Scientist: A lone tryptophan ends the chain of our target, the bacterial small ribosomal subunit protein uS8, and lies on a strand at the site we are examining.

The target sequence is: MAVHDTIGDFLTIIRNASAARKEKTVTQHSKMRLALLAILKDEGYIADYAEGQNDKGFKTLEITFKYVGSTPAITGIERHSTPGRRLYYGVREIPRVLGGLGVAILTTSKGVMRAREARENGIGGELVCKVW

The starting minibinder, 77 residues long, is: NPYVYTPEEQRDLRLLAGLYEFYSAELARLEAQGLGDSPDARELRRLIARVKILMRRYKEAKARRARRAERGLPPEQ

The two are predicted to dock like this:
Amino acid sequence: MAVHDTIGDFLTIIRNASAARKEKTVTQHSKMRLALLAILKDEGYIADYAEGQNDKGFKTLEITFKYVGSTPAITGIERHSTPGRRLYYGVREIPRVLGGLGVAILTTSKGVMRAREARENGIGGELVCKVW
Amino acid sequence: NPYVYTPEEQRDLRLLAGLYEFYSAELARLEAQGLGDSPDARELRRLIARVKILMRRYKEAKARRARRAERGLPPEQ
Repeated sequence: MAVHDTIGDFLTIIRNASAARKEKTVTQHSKMRLALLAILKDEGYIADYAEGQNDKGFKTLEITFKYVGSTPAITGIERHSTPGRRLYYGVREIPRVLGGLGVAILTTSKGVMRAREARENGIGGELVCKVW
Repeated sequence: NPYVYTPEEQRDLRLLAGLYEFYSAELARLEAQGLGDSPDARELRRLIARVKILMRRYKEAKARRARRAERGLPPEQ
């Protein structure tokens, strides 16, 4: 039985919707998904996000995608740590994305943050994804 | 081997070359539409310039490894 990868599913939704040039998409809510969207907006990969509720009262996240001309702001998004294989990095081992063009996002003892923030805090963490 | 790109460097260079082509094609489309002075066109030019700088850094890092090997110096840490 395959282990369900909720974050992997989320990133696939984003990748497919962005590649299809959708204006918006709605996904299930979670604290992890909300934290990832906050970083993606701040880094300029999405235009906006909003918390909401569906007809059954379940919380949702609406994502508004960003384009530069007709080109998606998200060129690639890649899941690295999975439930079956976790990738921990010490602060000095955190990889750069495309030599610095993209963003690496980690889970740390101080929360979900981008690699730049983890280095500034002197902490390592589990690599969640890379975006470029 | 200091004379070749590592597998990770090769992967990054392929992605950067793809981004270069991708952004350049979009910029050309905007210019053809008379939008060469638009904010989107300026953003694409900045992205293209950054991609070129990063690709050059990989080339220079490889060249530095090769020069150290030719001088008999140990690999960098």

How do they meet?

Colleague: All structures and binding effects here come from computation, not measurement. The binder's first helix runs past the target's Leu98, Glu78 and Thr75 to a loop spanning Val68 to Thr71. Its second helix touches that loop and another target loop, around Gly99 and Leu101.

Scientist: The first trial is Leu15Ile, in the binder's first helix, where leucine rests against target Leu98. What happens?

Colleague: The variant is a better predicted binder and becomes the parent sequence. Ile15 keeps Leu98 and also reaches the target's tryptophan, Trp132, while binder Tyr23 gains target Thr71 and Thr75. Branching nearer the backbone probably suits this hydrophobic patch.

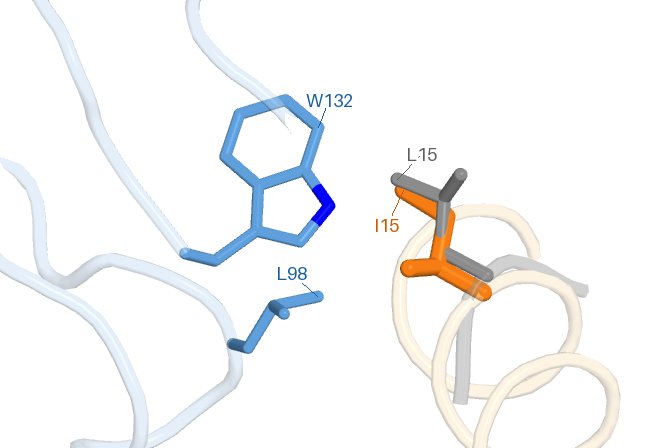
Leu15Ile beside target Leu98 and Trp132, with the old side chain gray, the new one orange and target residues blue. Dashes in these pictures mark polar contacts in a single prediction; the text goes by what most predictions agree on, which may be fewer bonds.

Scientist: What about Leu54Ala with Met55Ile, in the second helix? Leu54 touches target Leu101, and Met55 has no lasting target contact.

Colleague: Together they are expected to help, and both enter the parent sequence. Ala54 sits against target Gly99, while Ile55 stays uninvolved. Binder Arg57 gains a hydrogen bond to Gly99's backbone, despite nearing the target's positive Arg96, and binder Tyr58 reaches target Leu98. The binder loses Tyr23's contact with Thr75 and Arg50's bond to target Gly100. A smaller residue 54 may let the helix settle closer, but neither mutation is tested alone.

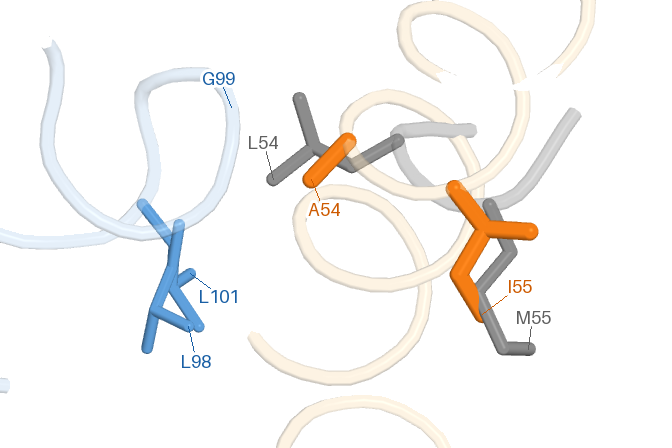
Leu54Ala and Met55Ile with target Leu98, Gly99 and Leu101.

Scientist: Ile15 touches target Leu98 and Trp132, while binder Arg50 lies against target Leu101 and bonds to its backbone. How do Ile15Gln and Arg50Tyr fare together?

Colleague: They are predicted to weaken binding greatly. No reliable bound arrangement emerges, so there are no contacts to explain it. Polar glutamine may suit the hydrophobic patch poorly, though tyrosine could share the blame.

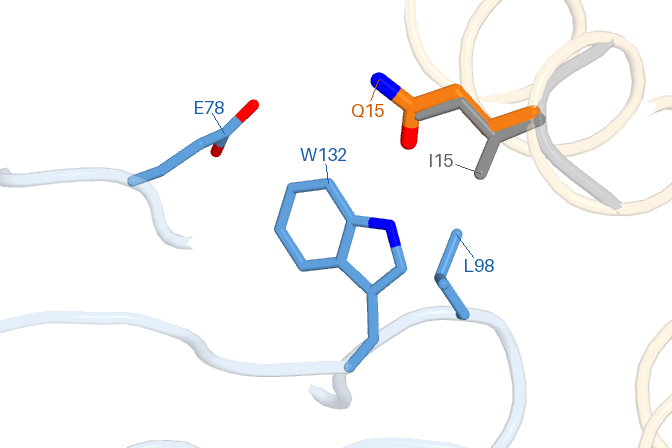
Ile15Gln, laid onto the parent's pose, with target Glu78, Leu98 and Trp132.

Scientist: And Arg11Asn with Asp40Ile? Arg11, in the first helix, forms a salt bridge with target Glu78. Asp40, in the second, touches target Val68 and Gly69 and bonds to the latter's backbone.

Colleague: That makes a poorer predicted binder. Asn11 finds no stable partner, and Ile40 keeps the packing without the hydrogen bond. Either lost polar interaction could be responsible.

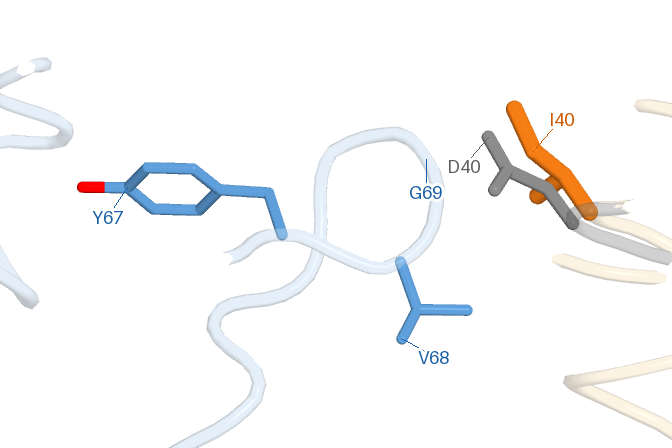
Asp40Ile with target Tyr67, Val68 and Gly69.

Scientist: Leu16, in the first helix, nestles against target Leu98 and Leu101. What does Leu16Trp do?

Colleague: It is expected to hurt badly, and the binder can no longer be placed with confidence. The indole ring may be too bulky for that space, though no contacts are available to confirm it.

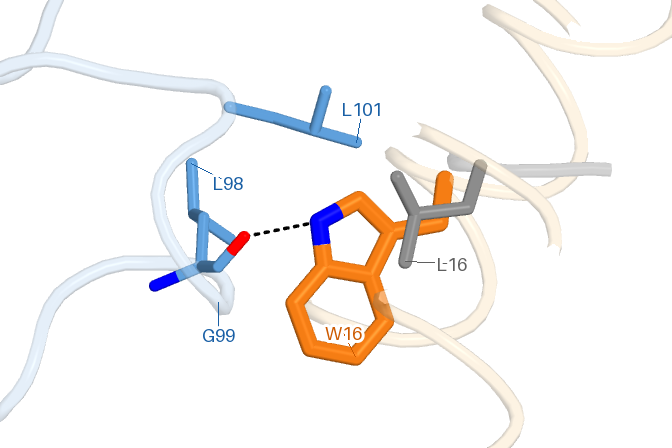
Leu16Trp with target Leu98, Gly99 and Leu101.

Scientist: Pro75Glu changes a binder loop residue with no regular target contact. Any effect?

Colleague: Predicted binding is about the same, so the parent sequence keeps proline. Glutamate finds no partner either, presumably because this tail lies outside the interface.

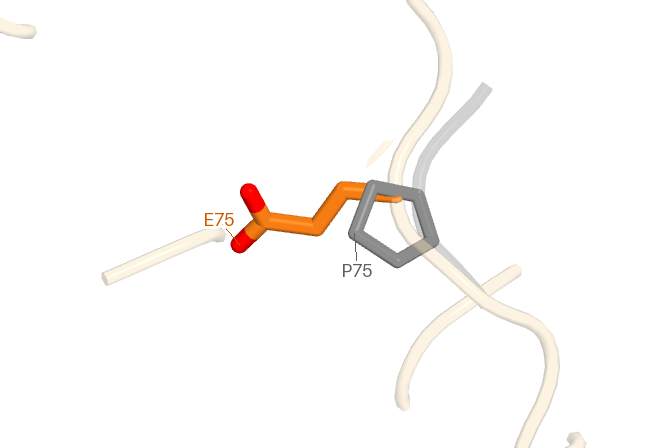
Pro75Glu, with no target residue near enough to draw.

Scientist: Glu26, in the first helix, touches target Ser70 and hydrogen-bonds to its side chain and backbone. How about Glu26Tyr?

Colleague: The result is a far poorer predicted binder. Tyr26 leans on target Gly69, and the Ser70 bonds disappear. Binder Tyr23 also loses target Thr71, and binder Asp40 stops packing against Gly69. The carboxylate seems to anchor this loop in a way tyrosine cannot.

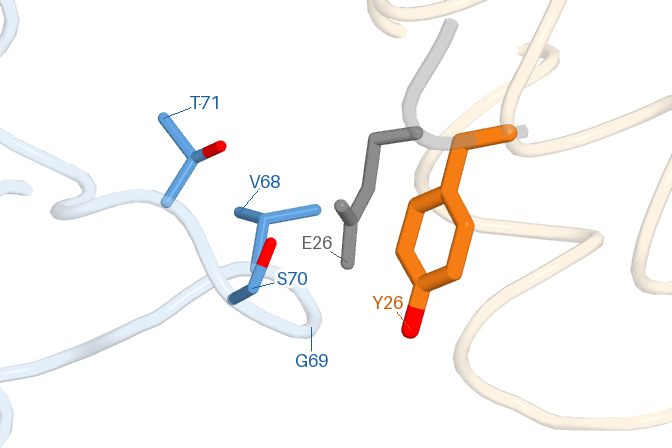
Glu26Tyr with target Val68, Gly69, Ser70 and Thr71.

Scientist: What if Ile15Trp replaces the isoleucine lying against target Leu98 and Trp132?

Colleague: Binding is predicted to weaken sharply. Trp15 still touches both, but the binder loses Arg11's salt bridge and Asp40's contact with target Val68. The large ring probably shifts the binder enough to disturb other contacts.

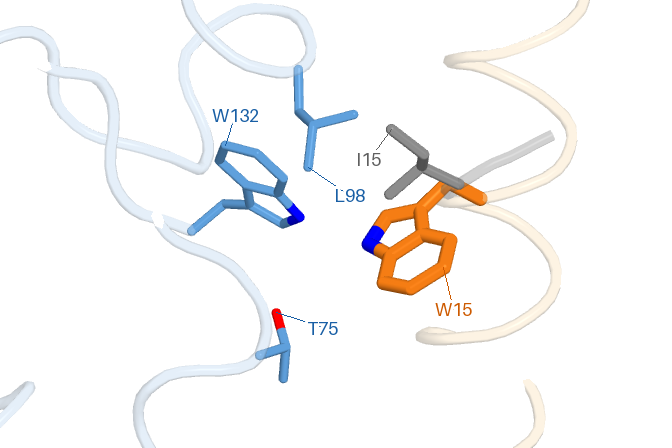
Ile15Trp with target Thr75, Leu98 and Trp132.

Scientist: Another trial pairs Arg11His with Arg50Val. These arginines hold target Glu78 and Leu101, respectively. What follows?

Colleague: The pair is expected to hurt. His11 makes a hydrogen bond to Glu78 in place of the salt bridge, and Val50 touches Leu101 without bonding to its backbone. Binder Leu19 gains target Trp132, apparently too little to compensate. The two mutations' shares cannot be separated.

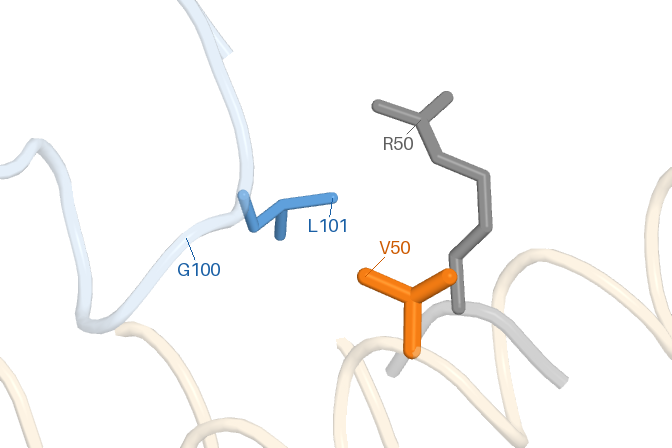
Arg50Val with target Gly100 and Leu101.

Scientist: Gly18Ala is in the first helix and Leu35Asn in a binder loop. Neither original residue consistently touches the target. How does the combination do?

Colleague: It leaves predicted binding essentially unchanged and is not carried forward. Neither new residue engages the target, which probably explains why.

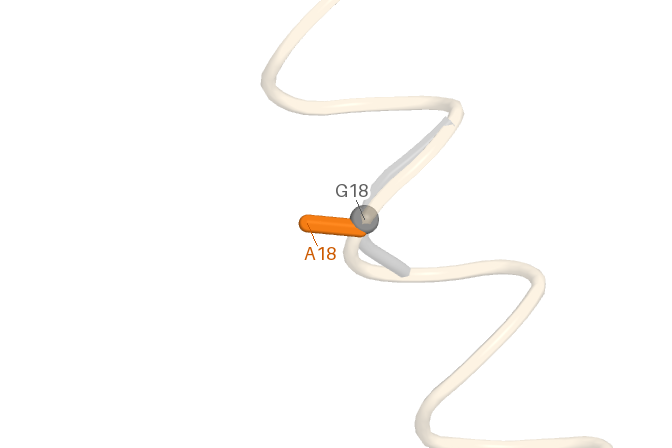
Gly18Ala, with no target residue within drawing range.

Scientist: And Ala54Ser, where alanine sits against target Gly99?

Colleague: Serine gives a poorer predicted binder. The binder adopts a different pose, with Ser54 only grazing target Gly69 on the other loop. A hydroxyl may be unwelcome in the close fit at Gly99, but the changed pose leaves that uncertain.

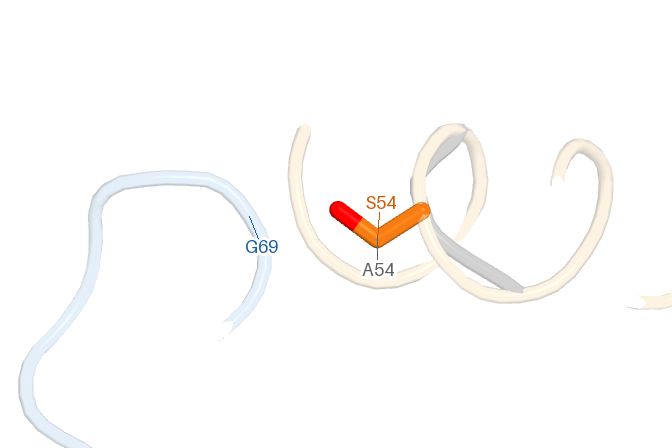
Ala54Ser near target Gly69, with the parent binder laid onto the variant's pose.

Scientist: What about Ile15Val with Glu26Phe? The originals contact the target's Leu98 and Trp132 patch and its Ser70, respectively.

Colleague: They are expected to hurt severely, and no trustworthy pose results. Valine may be too short, and phenylalanine cannot make glutamate's hydrogen bonds, but both ideas rest on chemistry alone.

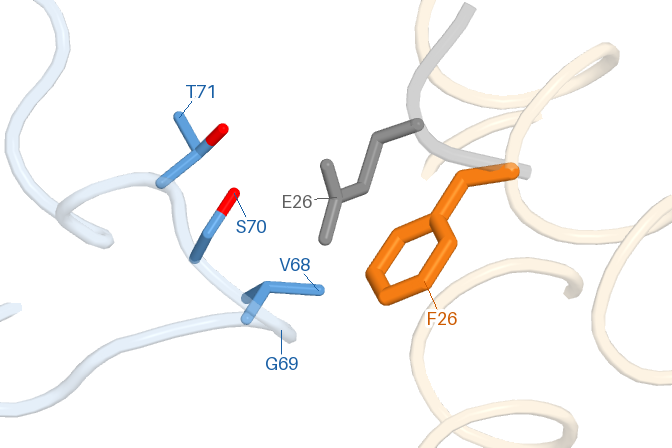
Glu26Phe with target Val68, Gly69, Ser70 and Thr71.

Scientist: Arg50Trp changes only the arginine that lies along target Leu101 and bonds to its backbone. What is the outcome?

Colleague: It is predicted to weaken binding. Trp50 hardly reaches Leu101, suggesting that a rigid ring follows this loop less well than a flexible chain.

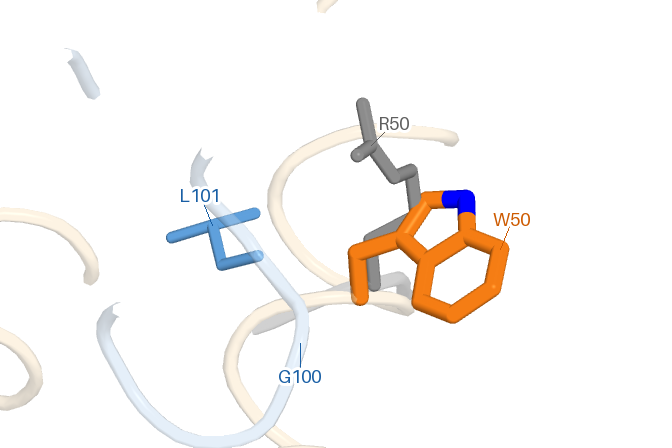
Arg50Trp with target Gly100 and Leu101.

Scientist: Ile15Lys and Glu26Arg put positive charges where the binder meets target Leu98 and Trp132, and target Ser70. How do they fare?

Colleague: This is a much poorer predicted binder. Lys15 keeps both hydrophobic contacts and pairs with target Glu78, while binder Arg11 loses that bridge. Arg26 gives up Ser70 and sits near the target's positive Arg21. Binder Tyr23 gains a hydrogen bond to target Thr75, but binder Asp40 loses target Val68. Competition for Glu78, repulsion and the missing Ser70 bonds may all contribute.

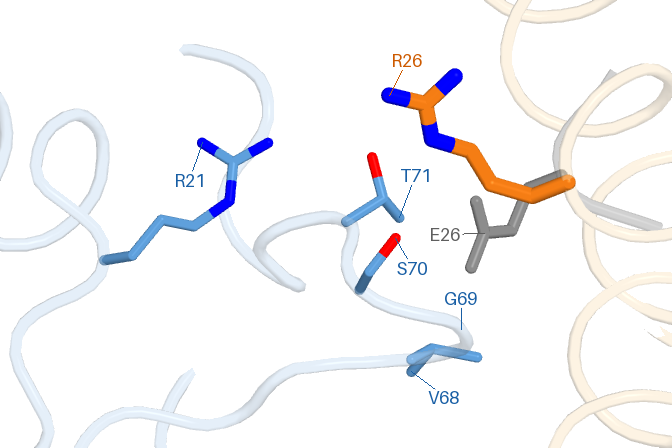
Glu26Arg with target Arg21 and the loop from Val68 to Thr71.

Scientist: What does Arg50Lys do, given arginine's packing and backbone bond at target Leu101?

Colleague: Predicted binding holds about level, and the parent sequence keeps arginine. Lys50 retains the packing without the bond, and binder Tyr23 regains target Thr75. A long, flexible, positive side chain seems to matter more than that hydrogen bond.

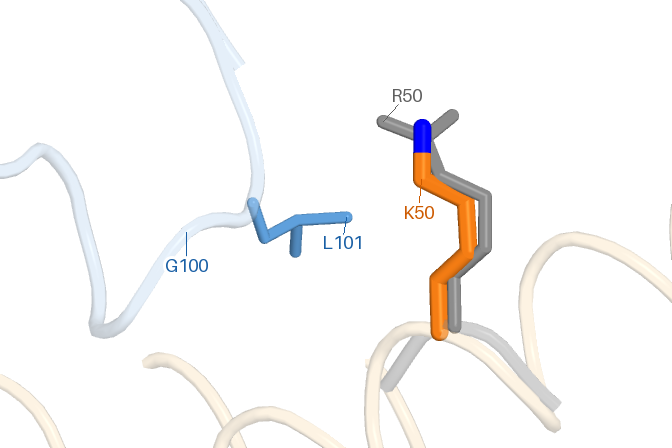
Arg50Lys with target Gly100 and Leu101.

Scientist: Phe22, in the first helix, rests on target Thr71. How about Phe22Met?

Colleague: It is predicted to strengthen binding and joins the parent sequence. Met22 touches both Thr71 and Thr75 of the target, and binder Glu26 adds contact with target Gly69. Flexible methionine probably follows this surface better than a flat ring.

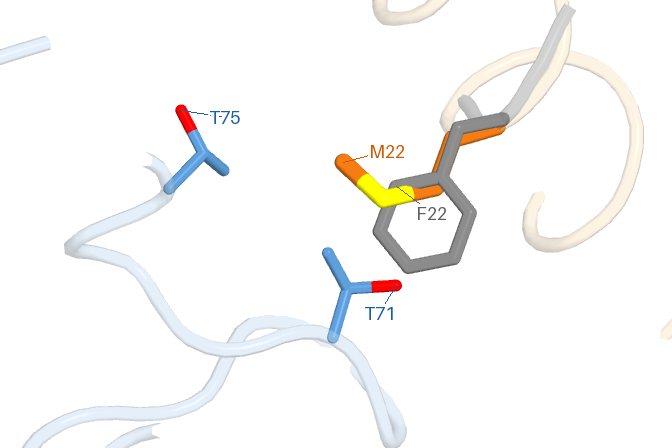
Phe22Met with target Thr71 and Thr75.

Scientist: And Leu16Arg, replacing the leucine against target Leu98 and Leu101?

Colleague: That mutation is expected to hurt a great deal. Arg16 keeps only Leu101. Binder Asp12 and Ile15 also lose Leu98, and binder Tyr58 loses its bond to target Gly99. A charge in this hydrophobic spot likely unsettles the surrounding packing.

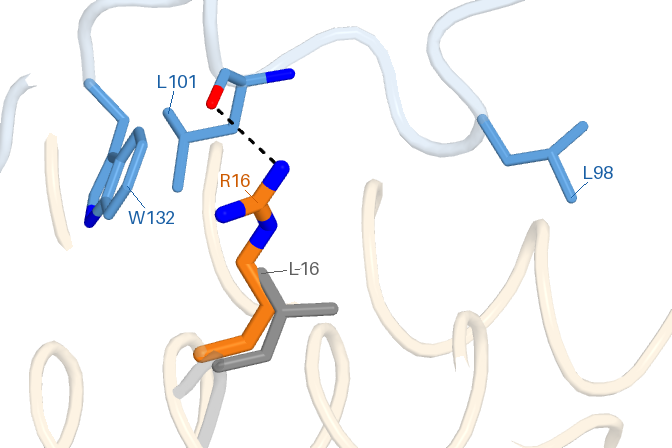
Leu16Arg with target Leu98, Leu101 and Trp132.

Scientist: Which design comes out best overall?

Colleague: The one carrying Leu15Ile, Phe22Met, Leu54Ala and Met55Ile. It is a far better predicted binder than the start, with a confidently modelled interface.

Its sequence is: NPYVYTPEEQRDLRILAGLYEMYSAELARLEAQGLGDSPDARELRRLIARVKIAIRRYKEAKARRARRAERGLPPEQ

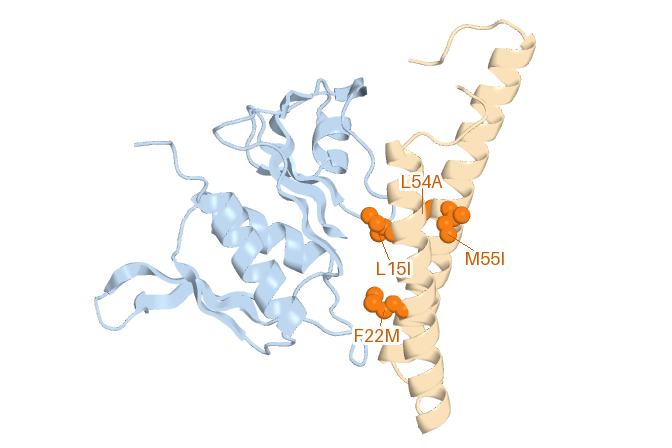
The whole final complex, with the target pale blue, the binder pale orange and side chains differing from the start as orange spheres.

Scientist: So what does this target want from a binder?

Colleague: The predictions favor medium-sized hydrophobic side chains around target Leu98, Leu101 and Trp132: isoleucine at binder position 15 and leucine at 16. They favor methionine at 22 across the target's threonines, and glutamate at 26 to bond with target Ser70. In the second helix, they prefer arginine or lysine at 50 along target Leu101, and alanine at 54 against target Gly99. Binder Arg11 and Asp40 look worth keeping for their polar contacts, though that evidence comes from paired mutations.

They argue against tryptophan at binder positions 15, 16 and 50, arginine at 16, an aromatic ring at 26 and serine at 54. Changes confined to positions away from the interface make little predicted difference.